Nanobody mutations against a corn snake S100-A1-like protein

One threonine on a helix of the target, an S100-A1-like protein from Pantherophis guttatus, touched all three binding loops (CDRs) of the starting nanobody. All structures and binding verdicts here were predictions, untested by experiment.

Target: MPRQLERAMEIIINVFHQYSSKGGDKDKLSKKELKELLQKELGLETQKYPEGVDKIMRDLDQNGDGQVSFQEFVNLAVTVLITRNPSFSEET

Starting nanobody: QVQLQESGGGLVQAGGSLRLSCVASGRTDDIDTNVWFRQAPGKERKFVAAIISGLLMYAESVKGRFTISRDNAKNTVHLQMNSLKPEDTAVYYCHSRRKLSLGSYWGKGTQVTVSS

Computed backbone of the complex, before any changes:
Amino acid sequence: MPRQLERAMEIIINVFHQYSSKGGDKDKLSKKELKELLQKELGLETQKYPEGVDKIMRDLDQNGDGQVSFQEFVNLAVTVLITRNPSFSEET
Amino acid sequence: QVQLQESGGGLVQAGGSLRLSCVASGRTDDIDTNVWFRQAPGKERKFVAAIISGLLMYAESVKGRFTISRDNAKNTVHLQMNSLKPEDTAVYYCHSRRKLSLGSYWGKGTQVTVSS
Repeated sequence: MPRQLERAMEIIINVFHQYSSKGGDKDKLSKKELKELLQKELGLETQKYPEGVDKIMRDLDQNGDGQVSFQEFVNLAVTVLITRNPSFSEET
Repeated sequence: QVQLQESGGGLVQAGGSLRLSCVASGRTDDIDTNVWFRQAPGKERKFVAAIISGLLMYAESVKGRFTISRDNAKNTVHLQMNSLKPEDTAVYYCHSRRKLSLGSYWGKGTQVTVSS
């Protein structure tokens, strides 16, 4: 049996692949796939202006290929989670 | 490096509206996250709403009533609060973070009091 944390990480991977496998590169998220994932799985809204998802893509897409790797997605997901919890916002 | 100043708080009757503002000064060019928190007397500070790059988040208790927005030209974040309830009474704090959590900043807070 995988340890509890390993099981949780496998769930994250599976959710990522549910969206990344819909087209294109099966191991990366397109802009459309990222938007769908964020809306459906995290309940997030996107700004229409200034270019909501486009800004996120620019901030995450290190190699400029217009897609988001699993690592980049996890970085964003962690940011979303800690933003909701003020205990993680205290230490500067 | 960054100072945040809230304004727009006050006393309002239930059902009313208020618009909070948070003006940032200093080196703001890489701030990508803006958050409103609130703290009622004797309670823990709670999340209200945030802009993370282009994502909007709201606490369930304020969805549909509050709208967060940002005016980049004025380095100002707003919280439009409609249909206010007595349970919205709190000190509201503006919070900002740089990309990659390289720095974070807090305002001093502004009091919102909603009477029934």

Numbering is sequential along each chain, with no antibody scheme. The threonine was target Thr83. Nearby, binder Leu55 in CDR2 sat among target Leu38, Leu44, Ile56 and Leu76. Each trial was built on and compared with the current lead, initially this starting design.

The first trial, Val35Pro in CDR1, left predicted binding about the same. Proline rested against target Thr83 as valine had, suggesting that either small nonpolar side chain served.

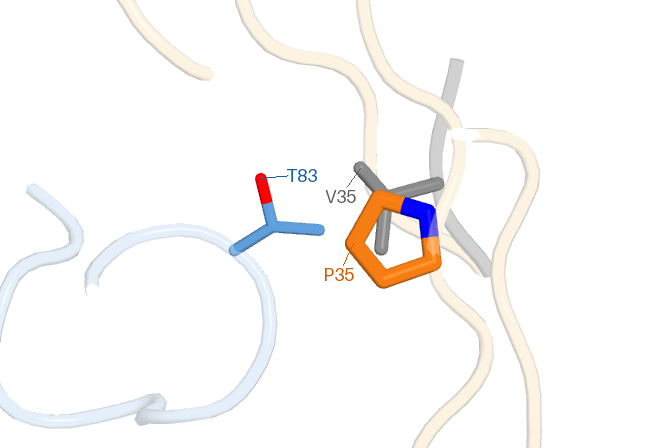
Val35Pro beside target Thr83, with the old side chain gray, the new one orange and target residues blue. The close-ups each come from a single predicted structure, whose polar contacts are dashed; the text counts only contacts that most of the models share.

Ala50Ser in CDR2 with Ser104Asp in CDR3 also made little predicted difference. Both positions were peripheral: binder residue 50 still only grazed target Thr83, while residue 104 went from brushing target Ser89 and Thr92 to brushing Ser89 and Glu90.

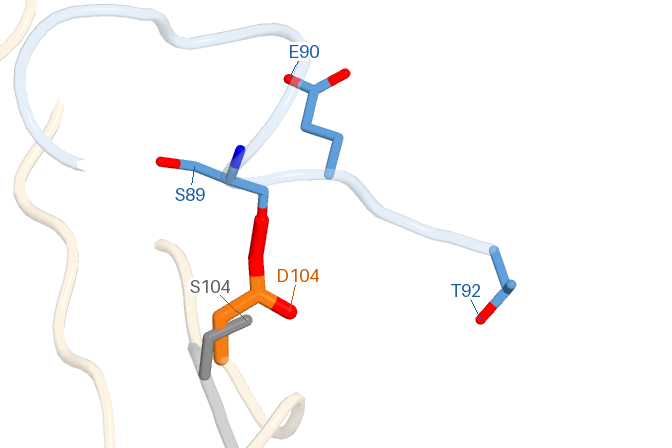
Ser104Asp with target Ser89, Glu90 and Thr92.

Ala50Thr with Arg97Ala in CDR3 was predicted to bind about as well as the current lead. The arginine's hydrogen bond to target Thr83 disappeared, the new threonine packed against that residue, and the pose shifted. The bond seemed dispensable, at least in this pairing.

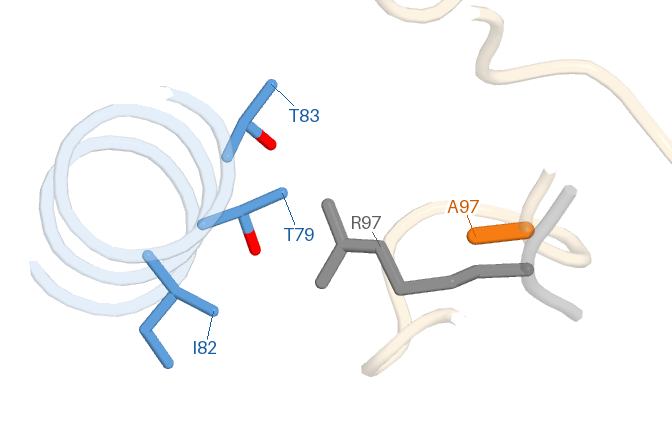
Arg97Ala with target Thr79, Ile82 and Thr83.

Met57Ala in CDR2 had no appreciable effect on predicted binding. Methionine had lain across target Leu44, Val80, Thr83 and Arg84, whereas alanine scarcely reached Leu44 and Arg84. Despite its many neighbors, the methionine apparently contributed little.

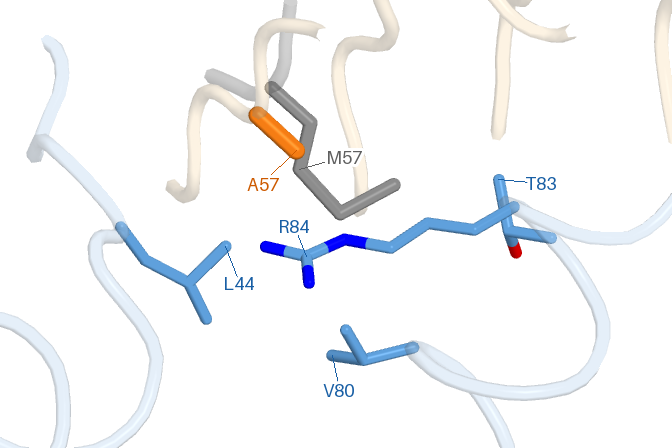
Met57Ala with target Leu44, Val80, Thr83 and Arg84.

Gly54Asp and Leu55Ser in CDR2, with Lys99Pro in CDR3, were predicted to diminish binding. No reliable pose emerged. The glycine had made a backbone hydrogen bond with target Gln47, and the lysine had sat near the like-charged target Lys55. Putting a small polar serine in the leucine's hydrophobic pocket was a plausible cause, though the other mutations could have contributed.

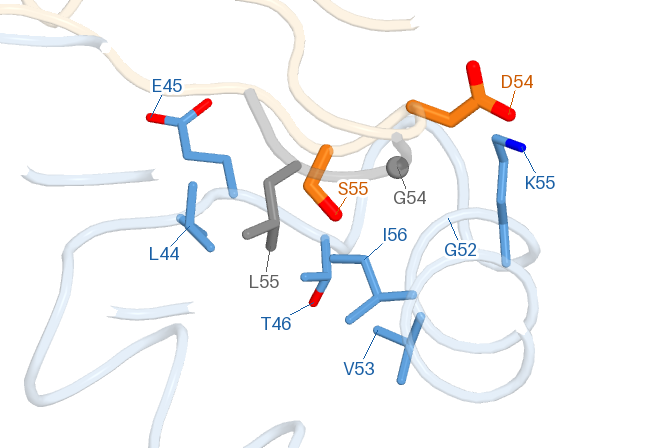
Gly54Asp and Leu55Ser with target Leu44, Glu45, Thr46 and Ile56.

With Leu56Phe in CDR2, predicted binding held steady. Packing moved from target Glu45 and Gln47 to Tyr49, while the backbone hydrogen bond with Glu45, which needs no particular side chain, survived.

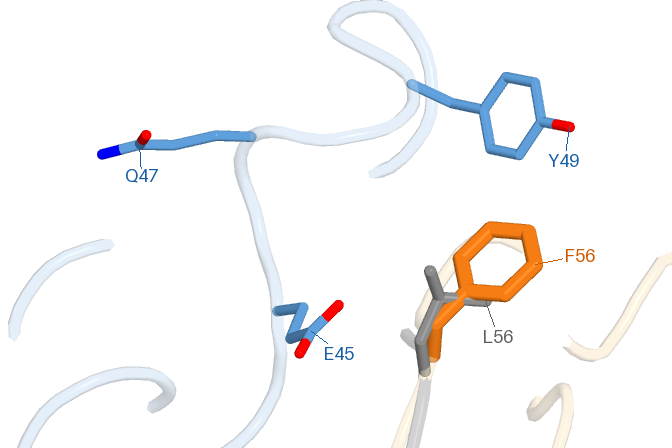
Leu56Phe with target Glu45, Gln47 and Tyr49.

Thr33Tyr in CDR1, Leu56Glu and Ser104Leu were together neutral for predicted binding. The tyrosine reached target Thr79 and the leucine packed on target Ser89. The glutamate kept the backbone bond and formed a salt bridge with target Lys48, but also approached the negative Glu45, so attraction and repulsion may have cancelled.

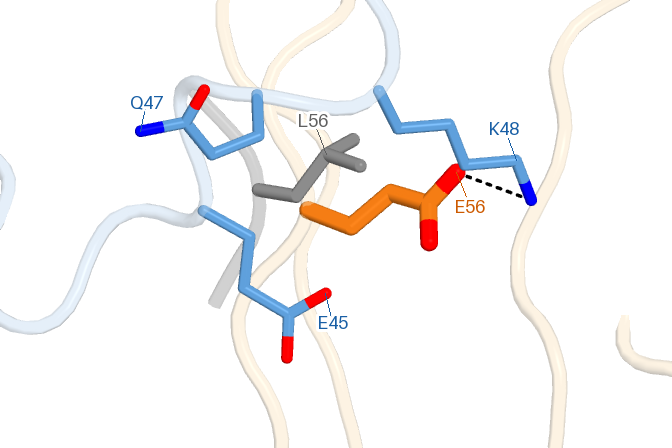
Leu56Glu with target Glu45, Gln47 and Lys48.

Ile52Trp and Ser53Asn, both in CDR2, barely moved the binding prediction. Isoleucine had touched target Val80 and Thr83; tryptophan spread over Ile56, Leu76, Thr79 and Val80. Asparagine exchanged the serine's hydrogen bond to target Asp59 for one to Lys55. Lost contacts, including binder Leu55 against target Leu38, may have offset the extra packing.

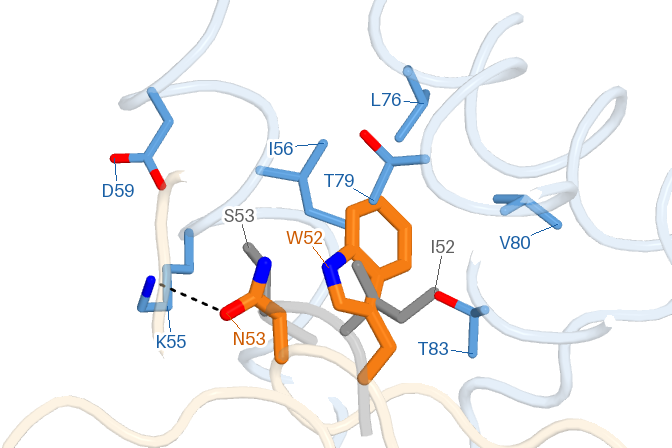
Ile52Trp and Ser53Asn with target Lys55, Ile56, Asp59, Leu76, Thr79, Val80 and Thr83.

Ile52Lys, Leu55Asp and Lys99Thr were predicted to diminish binding sharply. The binder could not be placed with confidence. Two nonpolar side chains that had covered the target's hydrophobic surface were now charged, and the cost of stripping water from charges was a likely reason.

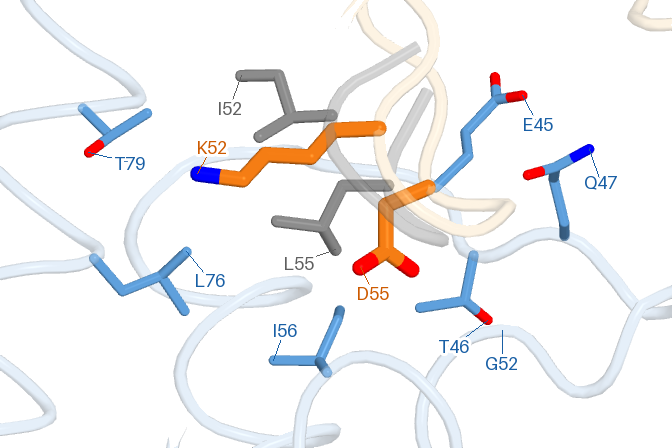
Ile52Lys and Leu55Asp, laid onto the earlier pose, with target Thr46, Ile56, Leu76 and Thr79.

A steep fall in predicted binding followed Ile52Leu, Gly54Ile and Leu55Val. Again there was no dependable pose, although all three replacements were nonpolar. Valine may have been too short for the pocket, or branched isoleucine may have prevented a backbone shape that glycine allowed. The trial could not separate these effects.

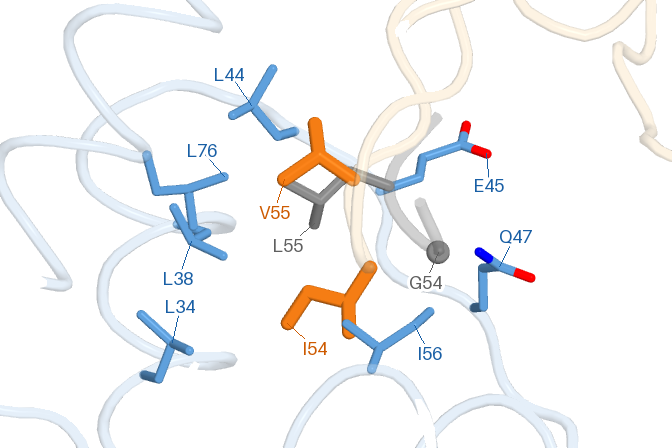
Gly54Ile and Leu55Val with target Leu38, Leu44, Gln47, Ile56 and Leu76.

Thr33Ile with Ile51Tyr in CDR2 was predicted to boost binding, and the pair became the current lead. Binder residue 33 remained marginal, skimming target Thr79 and Thr83. Residue 51, formerly just within reach of target Gln47, now packed against Tyr49. That aromatic pairing was a plausible source of the gain, though untested alone. Binder Asp32 also gained a salt bridge with target Lys55, as it had in two neutral trials.

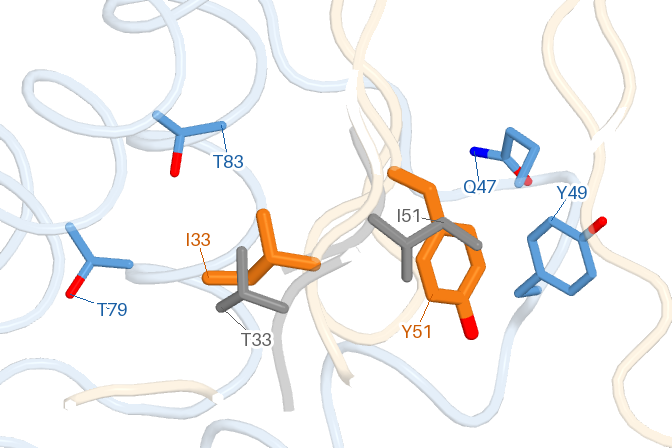
Thr33Ile and Ile51Tyr with target Gln47, Tyr49, Thr79 and Thr83.

Lys99Arg on its own was predicted to diminish binding. In the current lead, the lysine lay near target Lys55 but formed a salt bridge with Asp59. Arginine instead hydrogen-bonded to target Asn75 and packed on Thr79, while binder Tyr51 and Arg70 both lost hold of target Tyr49. Since the charge was unchanged, this rearrangement probably explained the loss.

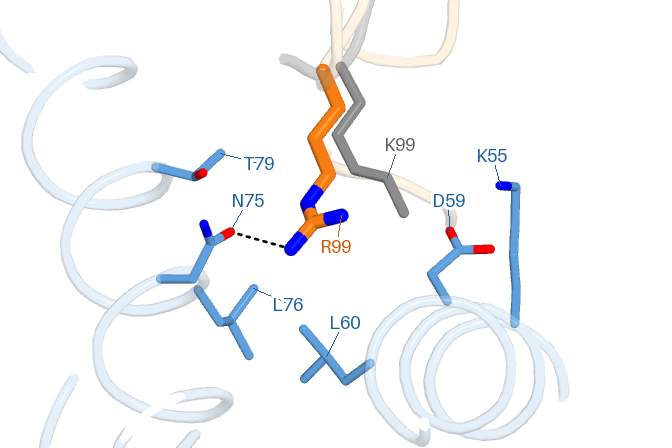
Lys99Arg with target Lys55, Asp59, Asn75 and Thr79.

Predicted binding dropped heavily with Ala50Lys and Tyr58Lys in CDR2 plus Leu102His in CDR3. No credible pose remained. Binder residue 50 had tolerated serine and threonine, but a long, positive lysine may have crowded target Thr83 or repelled Arg84. The tyrosine's packing on target Glu45 was also given up, whereas the leucine had made no lasting contact.

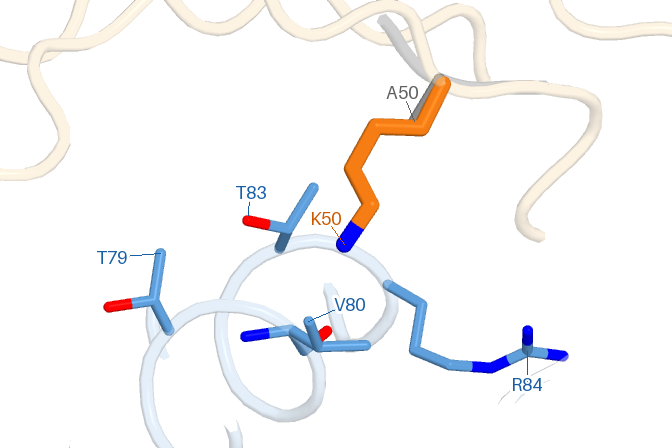
Ala50Lys, laid onto the earlier pose, with target Thr79, Val80, Thr83 and Arg84.

Leu100Trp in CDR3 was predicted to boost binding and was carried forward. Leucine had only grazed target Thr79, while tryptophan packed against Leu60, Leu76 and Thr79. The gain belonged to this one mutation, probably because the broad indole ring covered nonpolar surface that leucine could not reach.

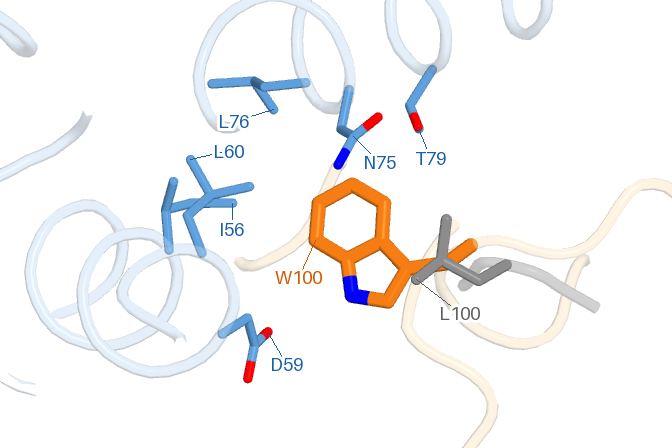
Leu100Trp with target Leu60, Leu76 and Thr79.

Ser53Gly, Met57Asp and Lys99Arg together gave a predicted boost in binding, and all three entered the current lead. Glycine gave up the serine's packing on target Lys55 and Ile56. Aspartate lost the methionine's contact with target Val80 but stayed against Leu44 and Arg84, adding a salt bridge to the latter. Arginine this time kept the bridge to target Asp59, so its effect appeared to depend on context. Binder Leu55 regained contact with target Leu38 and Leu76, while binder Asp32 lost its bridge and Trp100 left target Thr79. The new charge pair and the reseated leucine may both have helped, but neither was isolated.

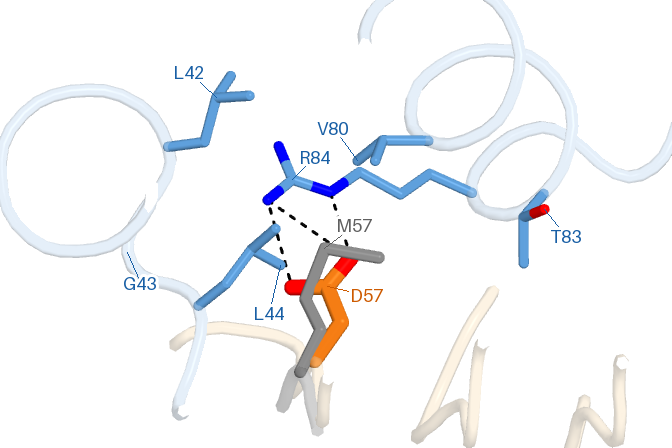
Met57Asp with target Leu44, Val80, Thr83 and Arg84.

Asp30Gly in CDR1 was predicted to diminish binding. Neither residue touched the target consistently, and binder Leu55 merely lost contact with target Thr46, so the contacts offered little explanation.

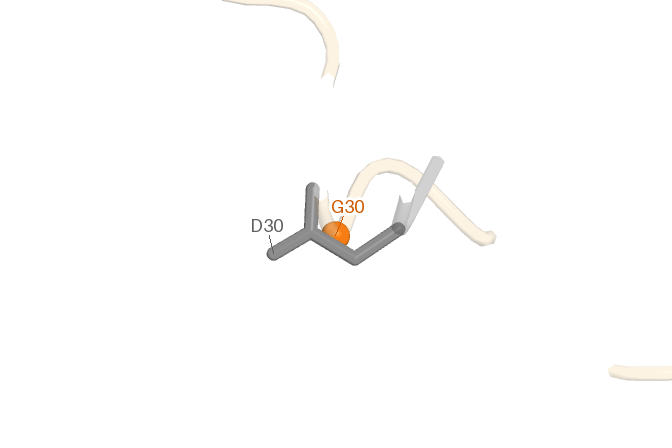
Asp30Gly, with no target residue close enough to be drawn.

The best design therefore carried Thr33Ile, Ile51Tyr, Ser53Gly, Met57Asp, Lys99Arg and Leu100Trp. It was predicted to bind far better than the start, with a confidently modelled interface.

Final nanobody: QVQLQESGGGLVQAGGSLRLSCVASGRTDDIDINVWFRQAPGKERKFVAAYIGGLLDYAESVKGRFTISRDNAKNTVHLQMNSLKPEDTAVYYCHSRRRWSLGSYWGKGTQVTVSS

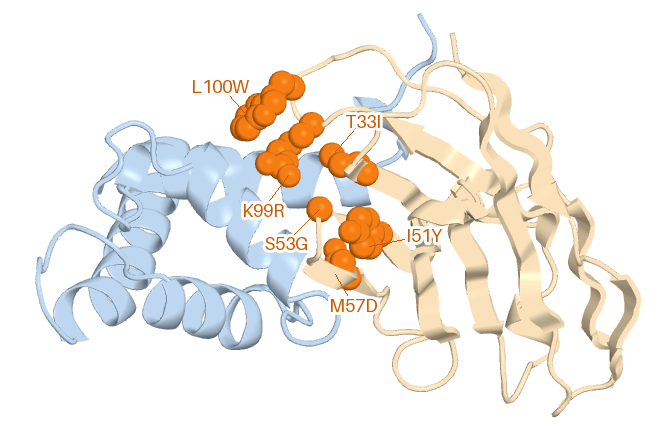
The final complex, with the target pale blue, the binder pale orange and the changed side chains as orange spheres.

Overall, the predictions favored a nonpolar CDR2 core, with binder Leu55 among target Leu38, Leu44, Ile56 and Leu76, and a hydrophobic residue 52 over target Val80. Around it they favored tyrosine at binder position 51 against target Tyr49, aspartate at 57 against target Arg84, and a basic residue at 99 placed to reach target Asp59. Tryptophan at binder position 100 was the only gain traced to a single mutation, although its main partner in the final model had become target Asn75. Binder residue 56 held its backbone bond to target Glu45 with varied side chains, and framework Phe37, Phe47 and Trp106 covered target Pro86, Arg84 and Ser89, respectively.

The predictions disfavored combinations that shrank or charged binder residue 55, charged 52, replaced Gly54 or put lysines at 50 and 58, though none of these changes was tried alone. They also favored keeping binder Asp30, despite its lack of a steady target contact.